User: What is the target, and where does the binder sit?

Reply: It is an ABM domain-containing protein from an unclassified Chloroflexota bacterium. A 94-residue minibinder covers a site made of helices, strands and loops. All structures and binding outcomes here are computational predictions, not measurements.

User: Here is the target: MIVVAAKLKAVEGKGDELEKEFRKLAPKVLKDPGAIIYVVHRKVDAPNEFLVYEKYESGEALKFHGSTEHFREFSKAIATLLDGRPEVGIYNELT

And the starting binder: QLFDVDPDEIYDALDELGEEADDDAYDAFEELLKSKGIDSEFIREFLKAVKRFLEKVKEAKEKDDDDELAAIRFYLFQNFTFYDFLKYLLKQQQ

Modelled complex:
Amino acid sequence: MIVVAAKLKAVEGKGDELEKEFRKLAPKVLKDPGAIIYVVHRKVDAPNEFLVYEKYESGEALKFHGSTEHFREFSKAIATLLDGRPEVGIYNELT
Amino acid sequence: QLFDVDPDEIYDALDELGEEADDDAYDAFEELLKSKGIDSEFIREFLKAVKRFLEKVKEAKEKDDDDELAAIRFYLFQNFTFYDFLKYLLKQQQ
């Protein structure tokens, strides 16, 4: 099991556009073999800030996800929407 | 034209670099970027990030944890550098 949490910031005024891109992406990711969880959160008091929680069965499942057309199209679509790099953490499940 | 570079080609090149993760693969990636007419100052700064994250890939390979290695390759190495490259390409189109 591979767990990832990612924080993304939209450029001021682009939060709704970033949300639309995530809403298109998430159902497609959940169809990828071995994708278990893909949930996107918008921060309550900071509407340009997003948290993504992801879980994959294996490194192979993650490699498949990264090779999909929908991931590459998403990456290209959000490049103008993001303020800085995503902040990404890789986690072990404790519970 | 500013971009004869297909972003997917660079994504695939980063994937291959993360797989090989050695000095020869790094040098070949640098030569690929130069051959595409990418600005030399961008190449210099971009490759600093590439090298830093590639060292993390090498460290993960030494641990023999394939799942950790895959996560480090994809999120820390490939995602950060591909995103930086996409921003460069978009800036050139403006």

What does mutating the binder with Tyr11Phe, Asp15Leu and Lys87Arg do?

Reply: Predicted affinity falls sharply, and no reliable pose emerges. Tyr11 loses the hydroxyl that probably makes its hydrogen bond to the backbone of target Gly66. The other two positions had little contact, but their mutations may also contribute.

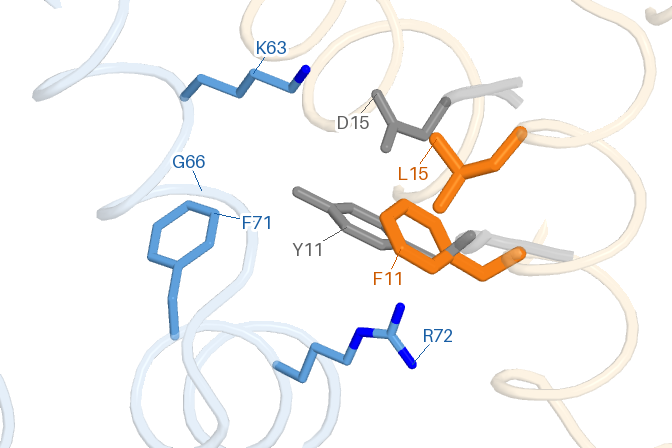
Tyr11Phe and Asp15Leu near target Gly66 and Arg72, with old side chains gray, new ones orange and target residues blue. The close-ups each come from a single predicted structure, whose polar contacts are dashed; the text counts only contacts that most of the models share.

User: What about Pro7Leu with Asp67Met?

Reply: The modelled interface improves, making this variant the running best. Leu7, in helix 1, rests against target Lys76 as proline did, and Met67, in helix 4, grazes target Glu60. Binder Ile72 gains contact with target Ile2. Removing a negative charge near Glu60 may help, though neither mutation is isolated.

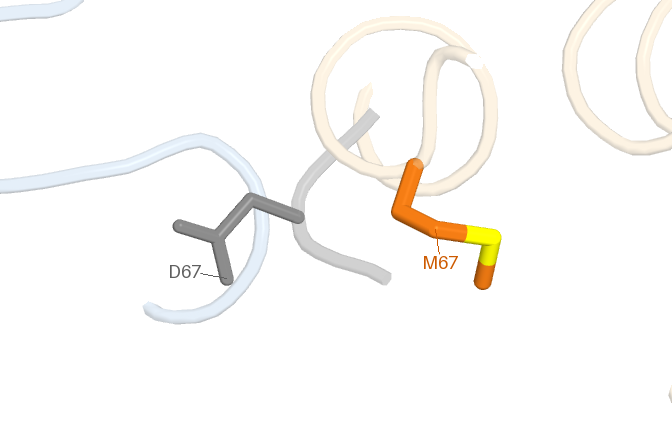
Asp67Met, with the old binder laid onto the new pose.

User: Building on that, Phe74Gln, Phe82Gln and Leu90Asn?

Reply: These are expected to reduce affinity greatly. Gln74 still meets target Lys63 and Gln82 hydrogen-bonds to target Ser75, but Asn90 hardly reaches target Ala79 and Thr80, where leucine sat snugly. Lost hydrophobic packing may outweigh the new bond.

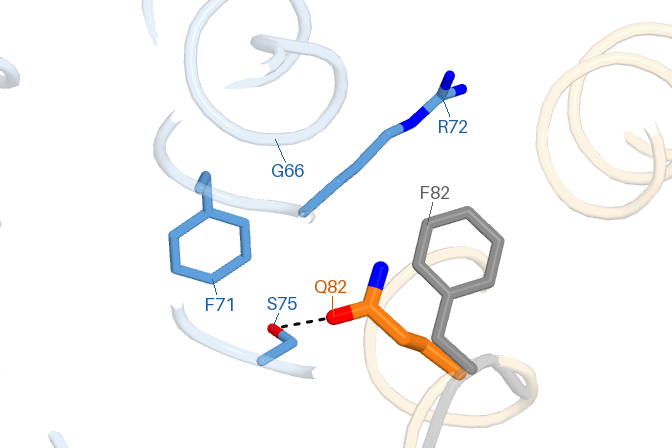
Phe82Gln with target Phe71, Arg72 and Ser75.

User: Glu19Lys and Phe80Met?

Reply: Predicted affinity falls steeply. Reversing the charge at 19 breaks a salt bridge to target Lys63. Met80 keeps the ring's contact with target Arg85 but not Val88. Either loss could matter.

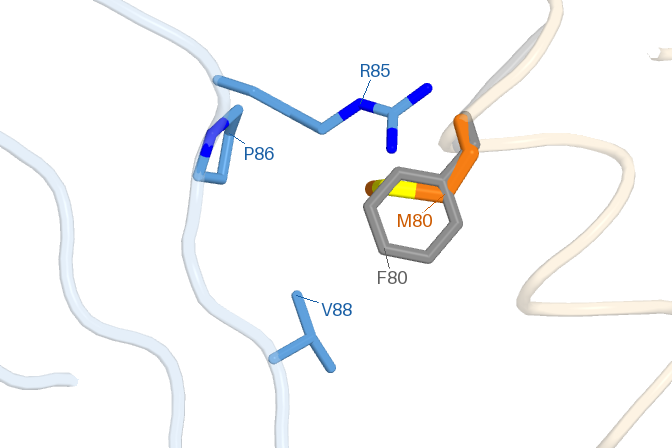
Phe80Met with target Arg85, Pro86 and Val88.

User: How do Glu68Leu, Phe80Ala and Phe82Tyr fare?

Reply: The modelled interface deteriorates badly, and the pose shifts. Glu68 lay against target Ile2 and Ser58 and hydrogen-bonded to the Gly59 backbone, which leucine's side chain cannot do. None of the new residues holds a steady contact, so helix 4 seems to lose two anchors.

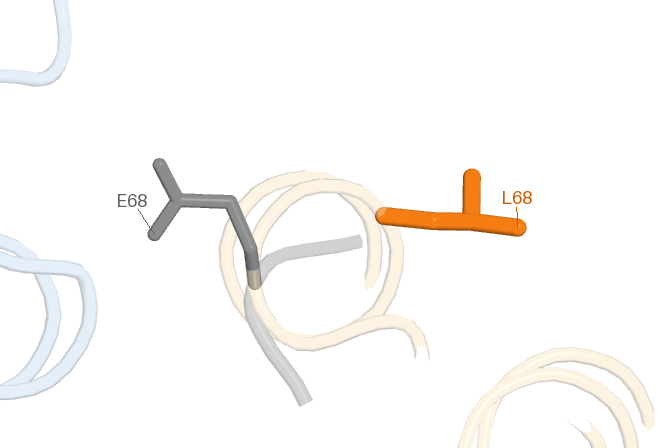
Glu68Leu, with the old binder superimposed on the new pose.

User: Asp8Leu, Asn79Ser and Phe82His?

Reply: A large fall in affinity is predicted. Leu8 escapes the like charge of target Glu73 but gives up salt bridges to target Arg72 and Lys76, probably a poor trade. Ser79 loses asparagine's faint contacts, and His82 only brushes target Arg72.

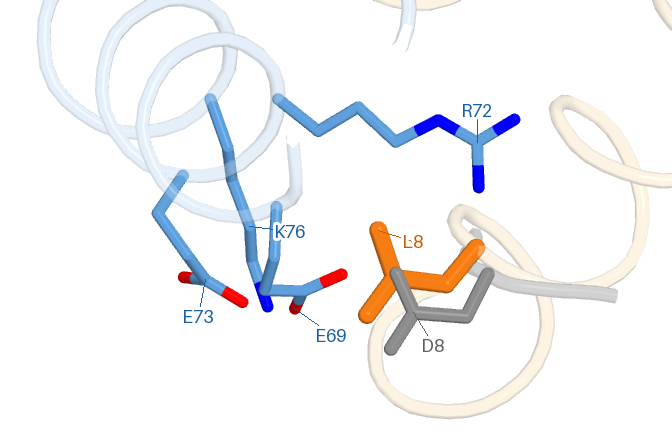
Asp8Leu with target Glu69, Arg72, Glu73 and Lys76.

User: And the binder mutations Lys63Glu and Phe82Gln?

Reply: Predicted affinity is essentially unchanged, so the running best stays. Neither position has a steady target contact before or after. Elsewhere, binder Asp8 loses its bridge to target Arg72, while the backbone of binder Phe80 gains a hydrogen bond to target Arg85.

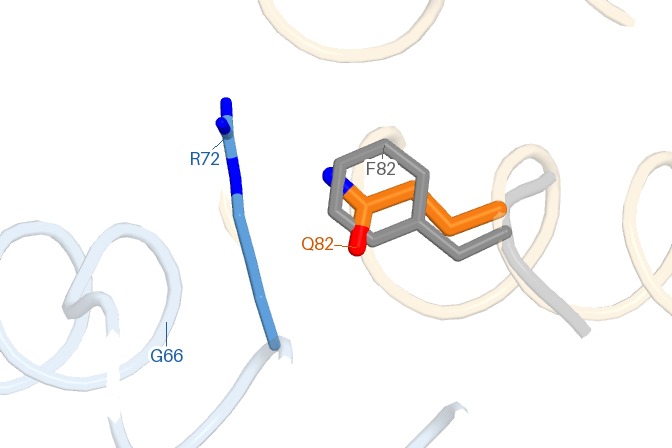
Phe82Gln with target Gly66 and Arg72.

User: Glu19Gly with Leu90Ala?

Reply: The pair is expected to reduce affinity substantially. The bridge to target Lys63 disappears, and glycine may also loosen helix 1. Alanine is too short to cover target Ala79 and Thr80, only skimming the latter.

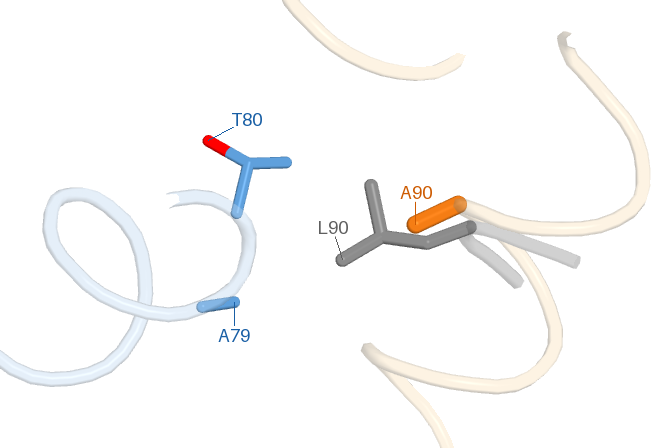
Leu90Ala with target Ala79 and Thr80.

User: What happens with Glu68Met, Tyr75Leu and Leu90Ser?

Reply: The modelled interface deteriorates severely as the binder shifts. Met68 loses glutamate's contacts, and Ser90 scarcely meets target Thr80. Tyrosine spanned target Leu62, Gly66 and Ile90, whereas the smaller Leu75 meets Val88 instead. With three contact points disturbed, no single cause stands out.

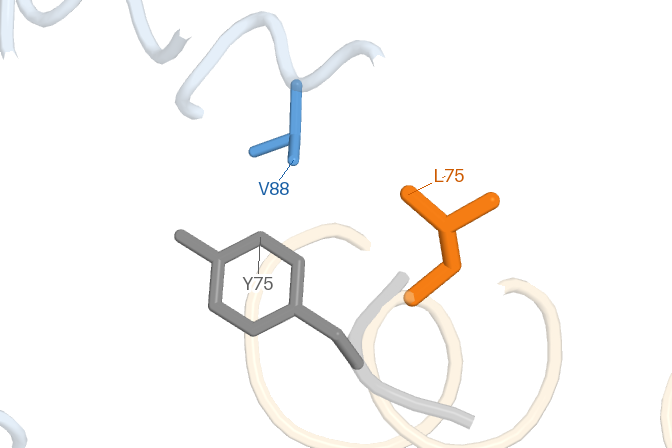
Tyr75Leu with target Val88, the old binder laid onto the new pose.

User: Asp8Glu and Ile72Val?

Reply: Predicted affinity falls heavily, with no dependable pose. Both are conservative, but a longer acid may fit target Arg72 and Lys76 less well, and valine has less bulk to set against target Ile2 and Ile90. Without a pose, these remain guesses.

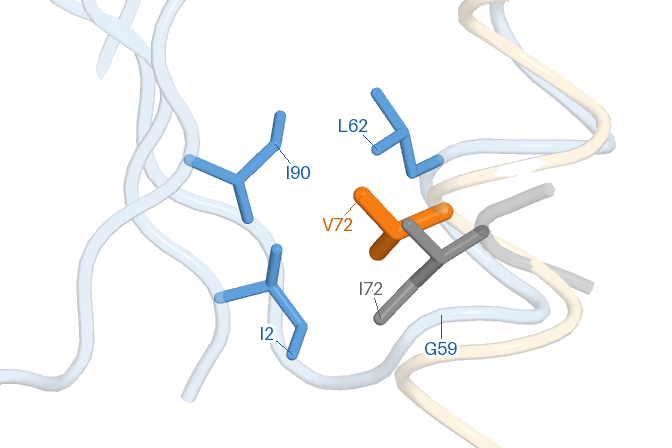
Ile72Val with target Ile2, Leu62 and Ile90.

User: Glu68Asp and Leu76His?

Reply: Here the modelled interface deteriorates markedly. Asp68 keeps the bond to target Gly59 but no longer reaches target Ile2 or Ser58, suggesting that length counts alongside charge. His76 still touches target Ile90, but puts a polar ring on a hydrophobic surface.

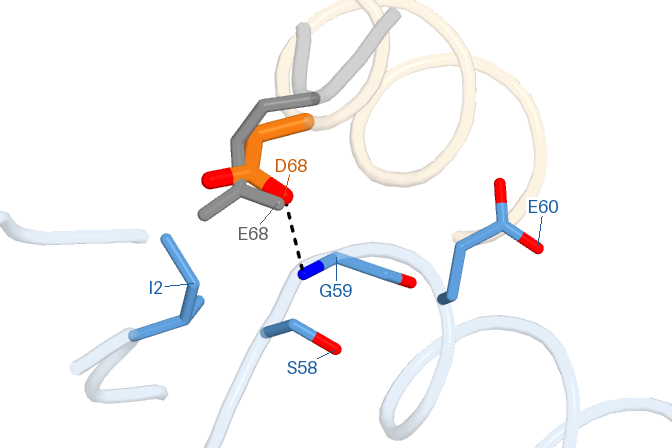
Glu68Asp with target Ile2, Ser58 and Gly59.

User: Glu68Lys with Phe74Val?

Reply: Expected affinity falls a long way, and the binder finds no trustworthy pose. Lysine cannot accept a hydrogen bond from target Gly59, and valine offers target Lys63 less surface than phenylalanine. Both are plausible causes.

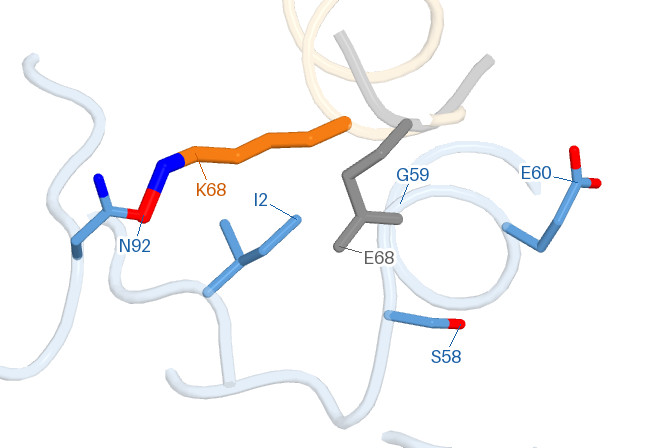
Glu68Lys with target Ile2, Ser58, Gly59 and Glu60.

User: Tyr75Lys and Leu76Ile?

Reply: Predicted affinity falls drastically, again without a credible pose. Lysine would bring a charge to the nonpolar patch around target Leu62 and Ile90, and isoleucine's branching may alter the neighbouring fit.

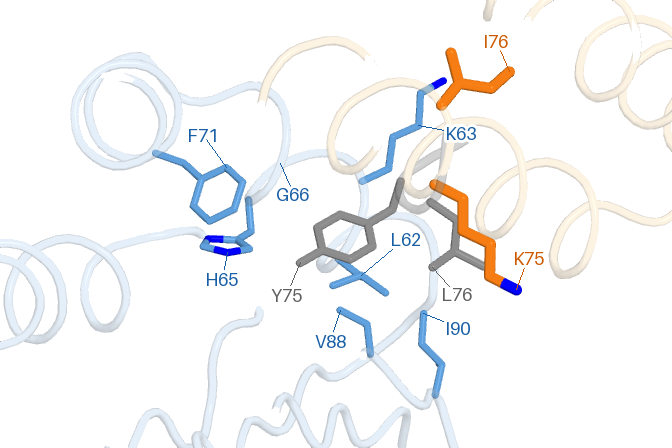
Tyr75Lys and Leu76Ile near target Leu62, Val88 and Ile90, the variant laid onto the earlier pose.

User: How about Glu68Tyr and Phe80Ile?

Reply: They are expected to reduce affinity considerably. Tyr68 finds no lasting contact, and Ile80 retains target Arg85 but loses Val88. The pose moves, and binder Glu19 and Ala71 both part from target Lys63, so the disruption appears to spread.

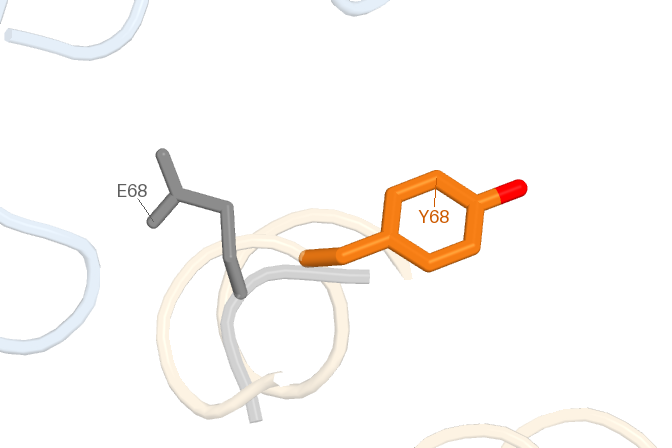
Glu68Tyr, with the old binder overlaid on the new pose.

User: Met67Pro, Phe82Gln and Leu86Ala?

Reply: Predicted affinity rises, and this variant becomes the running best. Pro67 still grazes target Glu60, and Gln82 has no steady contact. Ala86 gives up leucine's packing against target Ser75 and Lys76, keeping only a light touch on Ala79. Meanwhile, binder Leu2, Phe3 and Leu76 gain contacts with target Thr80, Lys76 and Val88 respectively, though binder Tyr75 and Tyr83 each lose one. The smaller alanine may let the binder's N-terminus settle closer, but its effect is not isolated.

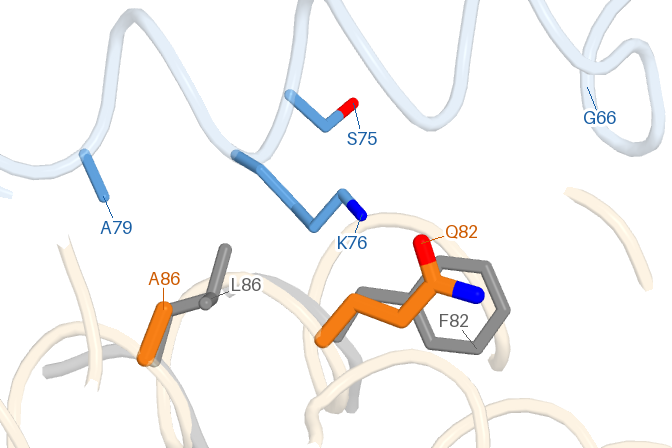
Leu86Ala and Phe82Gln with target Ser75, Lys76 and Ala79.

User: From there, Asp12Trp, Ala71Lys and Asn79Trp?

Reply: The modelled interface deteriorates sharply. Trp79 lies against target Phe71 and Pro86, and Lys71 forms a salt bridge with target Glu60. However, Trp12 forfeits the bridge to target Arg72, and Lys71 loses alanine's close fit against target Gly59 and Lys63. The added bulk may also explain why binder Glu68 leaves target Ile2 and Ser58.

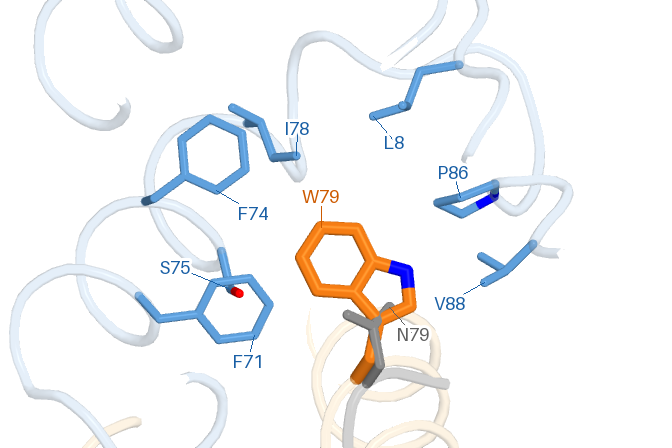
Asn79Trp with target Phe71, Pro86 and Val88.

User: Glu68Pro and Lys87Gln?

Reply: Predicted affinity falls far below the running best. Pro68 only skims target Gly59, with no hydrogen bond. Lys87 bonded to the backbones of target Ala79 and Leu82, while glutamine keeps only the first. New contacts from binder Asn79 and Tyr83 apparently do not compensate.

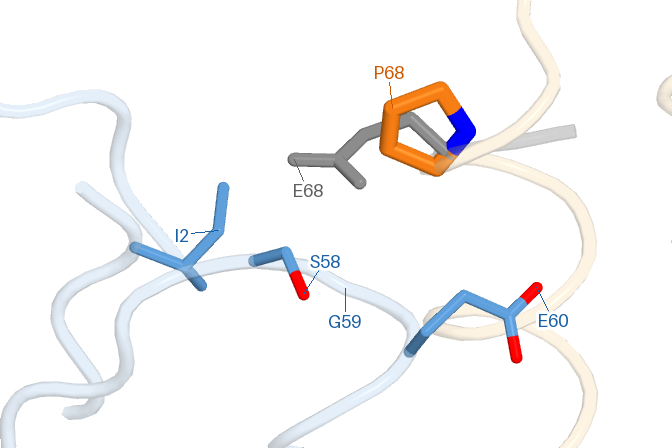
Glu68Pro with target Ile2, Ser58 and Gly59.

User: Which design is best overall?

Reply: The one carrying Pro7Leu, Asp67Pro, Phe82Gln and Leu86Ala. Its modelled interface is confident and greatly improved over the start.

Its sequence is: QLFDVDLDEIYDALDELGEEADDDAYDAFEELLKSKGIDSEFIREFLKAVKRFLEKVKEAKEKDDDPELAAIRFYLFQNFTQYDFAKYLLKQQQ

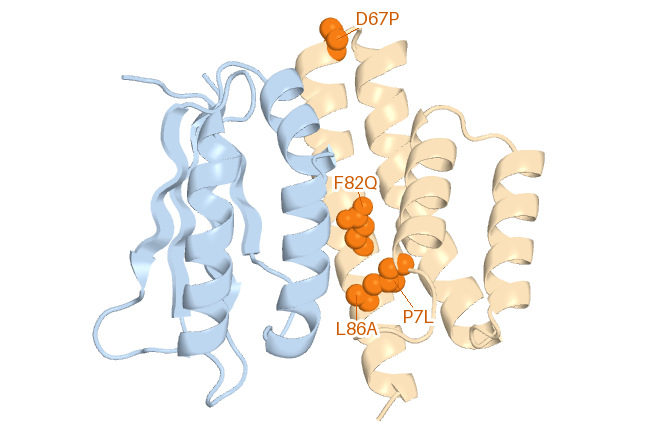
The whole final complex, target pale blue and binder pale orange, with side chains that differ from the start as orange spheres.

User: What does this target want from a binder?

Reply: The predictions favor acids on helix 1: Asp8, Asp12 and Asp15 facing target Arg72, Asp8 also reaching Lys76, and Glu19 facing target Lys63. Binder Leu7 and Tyr11 add packing on target Lys76.

On helix 4, they favor hydrophobic Ile72 and Leu76 against the target's strands, aromatics at 74, 75, 80 and 83, and Leu90 over target Ala79 and Thr80. Binder Glu68, Tyr83 and Lys87 hydrogen-bond to the target's backbone, and binder Asp84 pairs with target Arg85. Position 71 seems to suit a small residue, while 67, 82 and 86 tolerate change.

Since mutations always come in groups, individual roles are inferred. Still, the predictions argue against replacing Glu68, removing the helix 1 acids, or making positions 75, 80 and 90 smaller or more polar.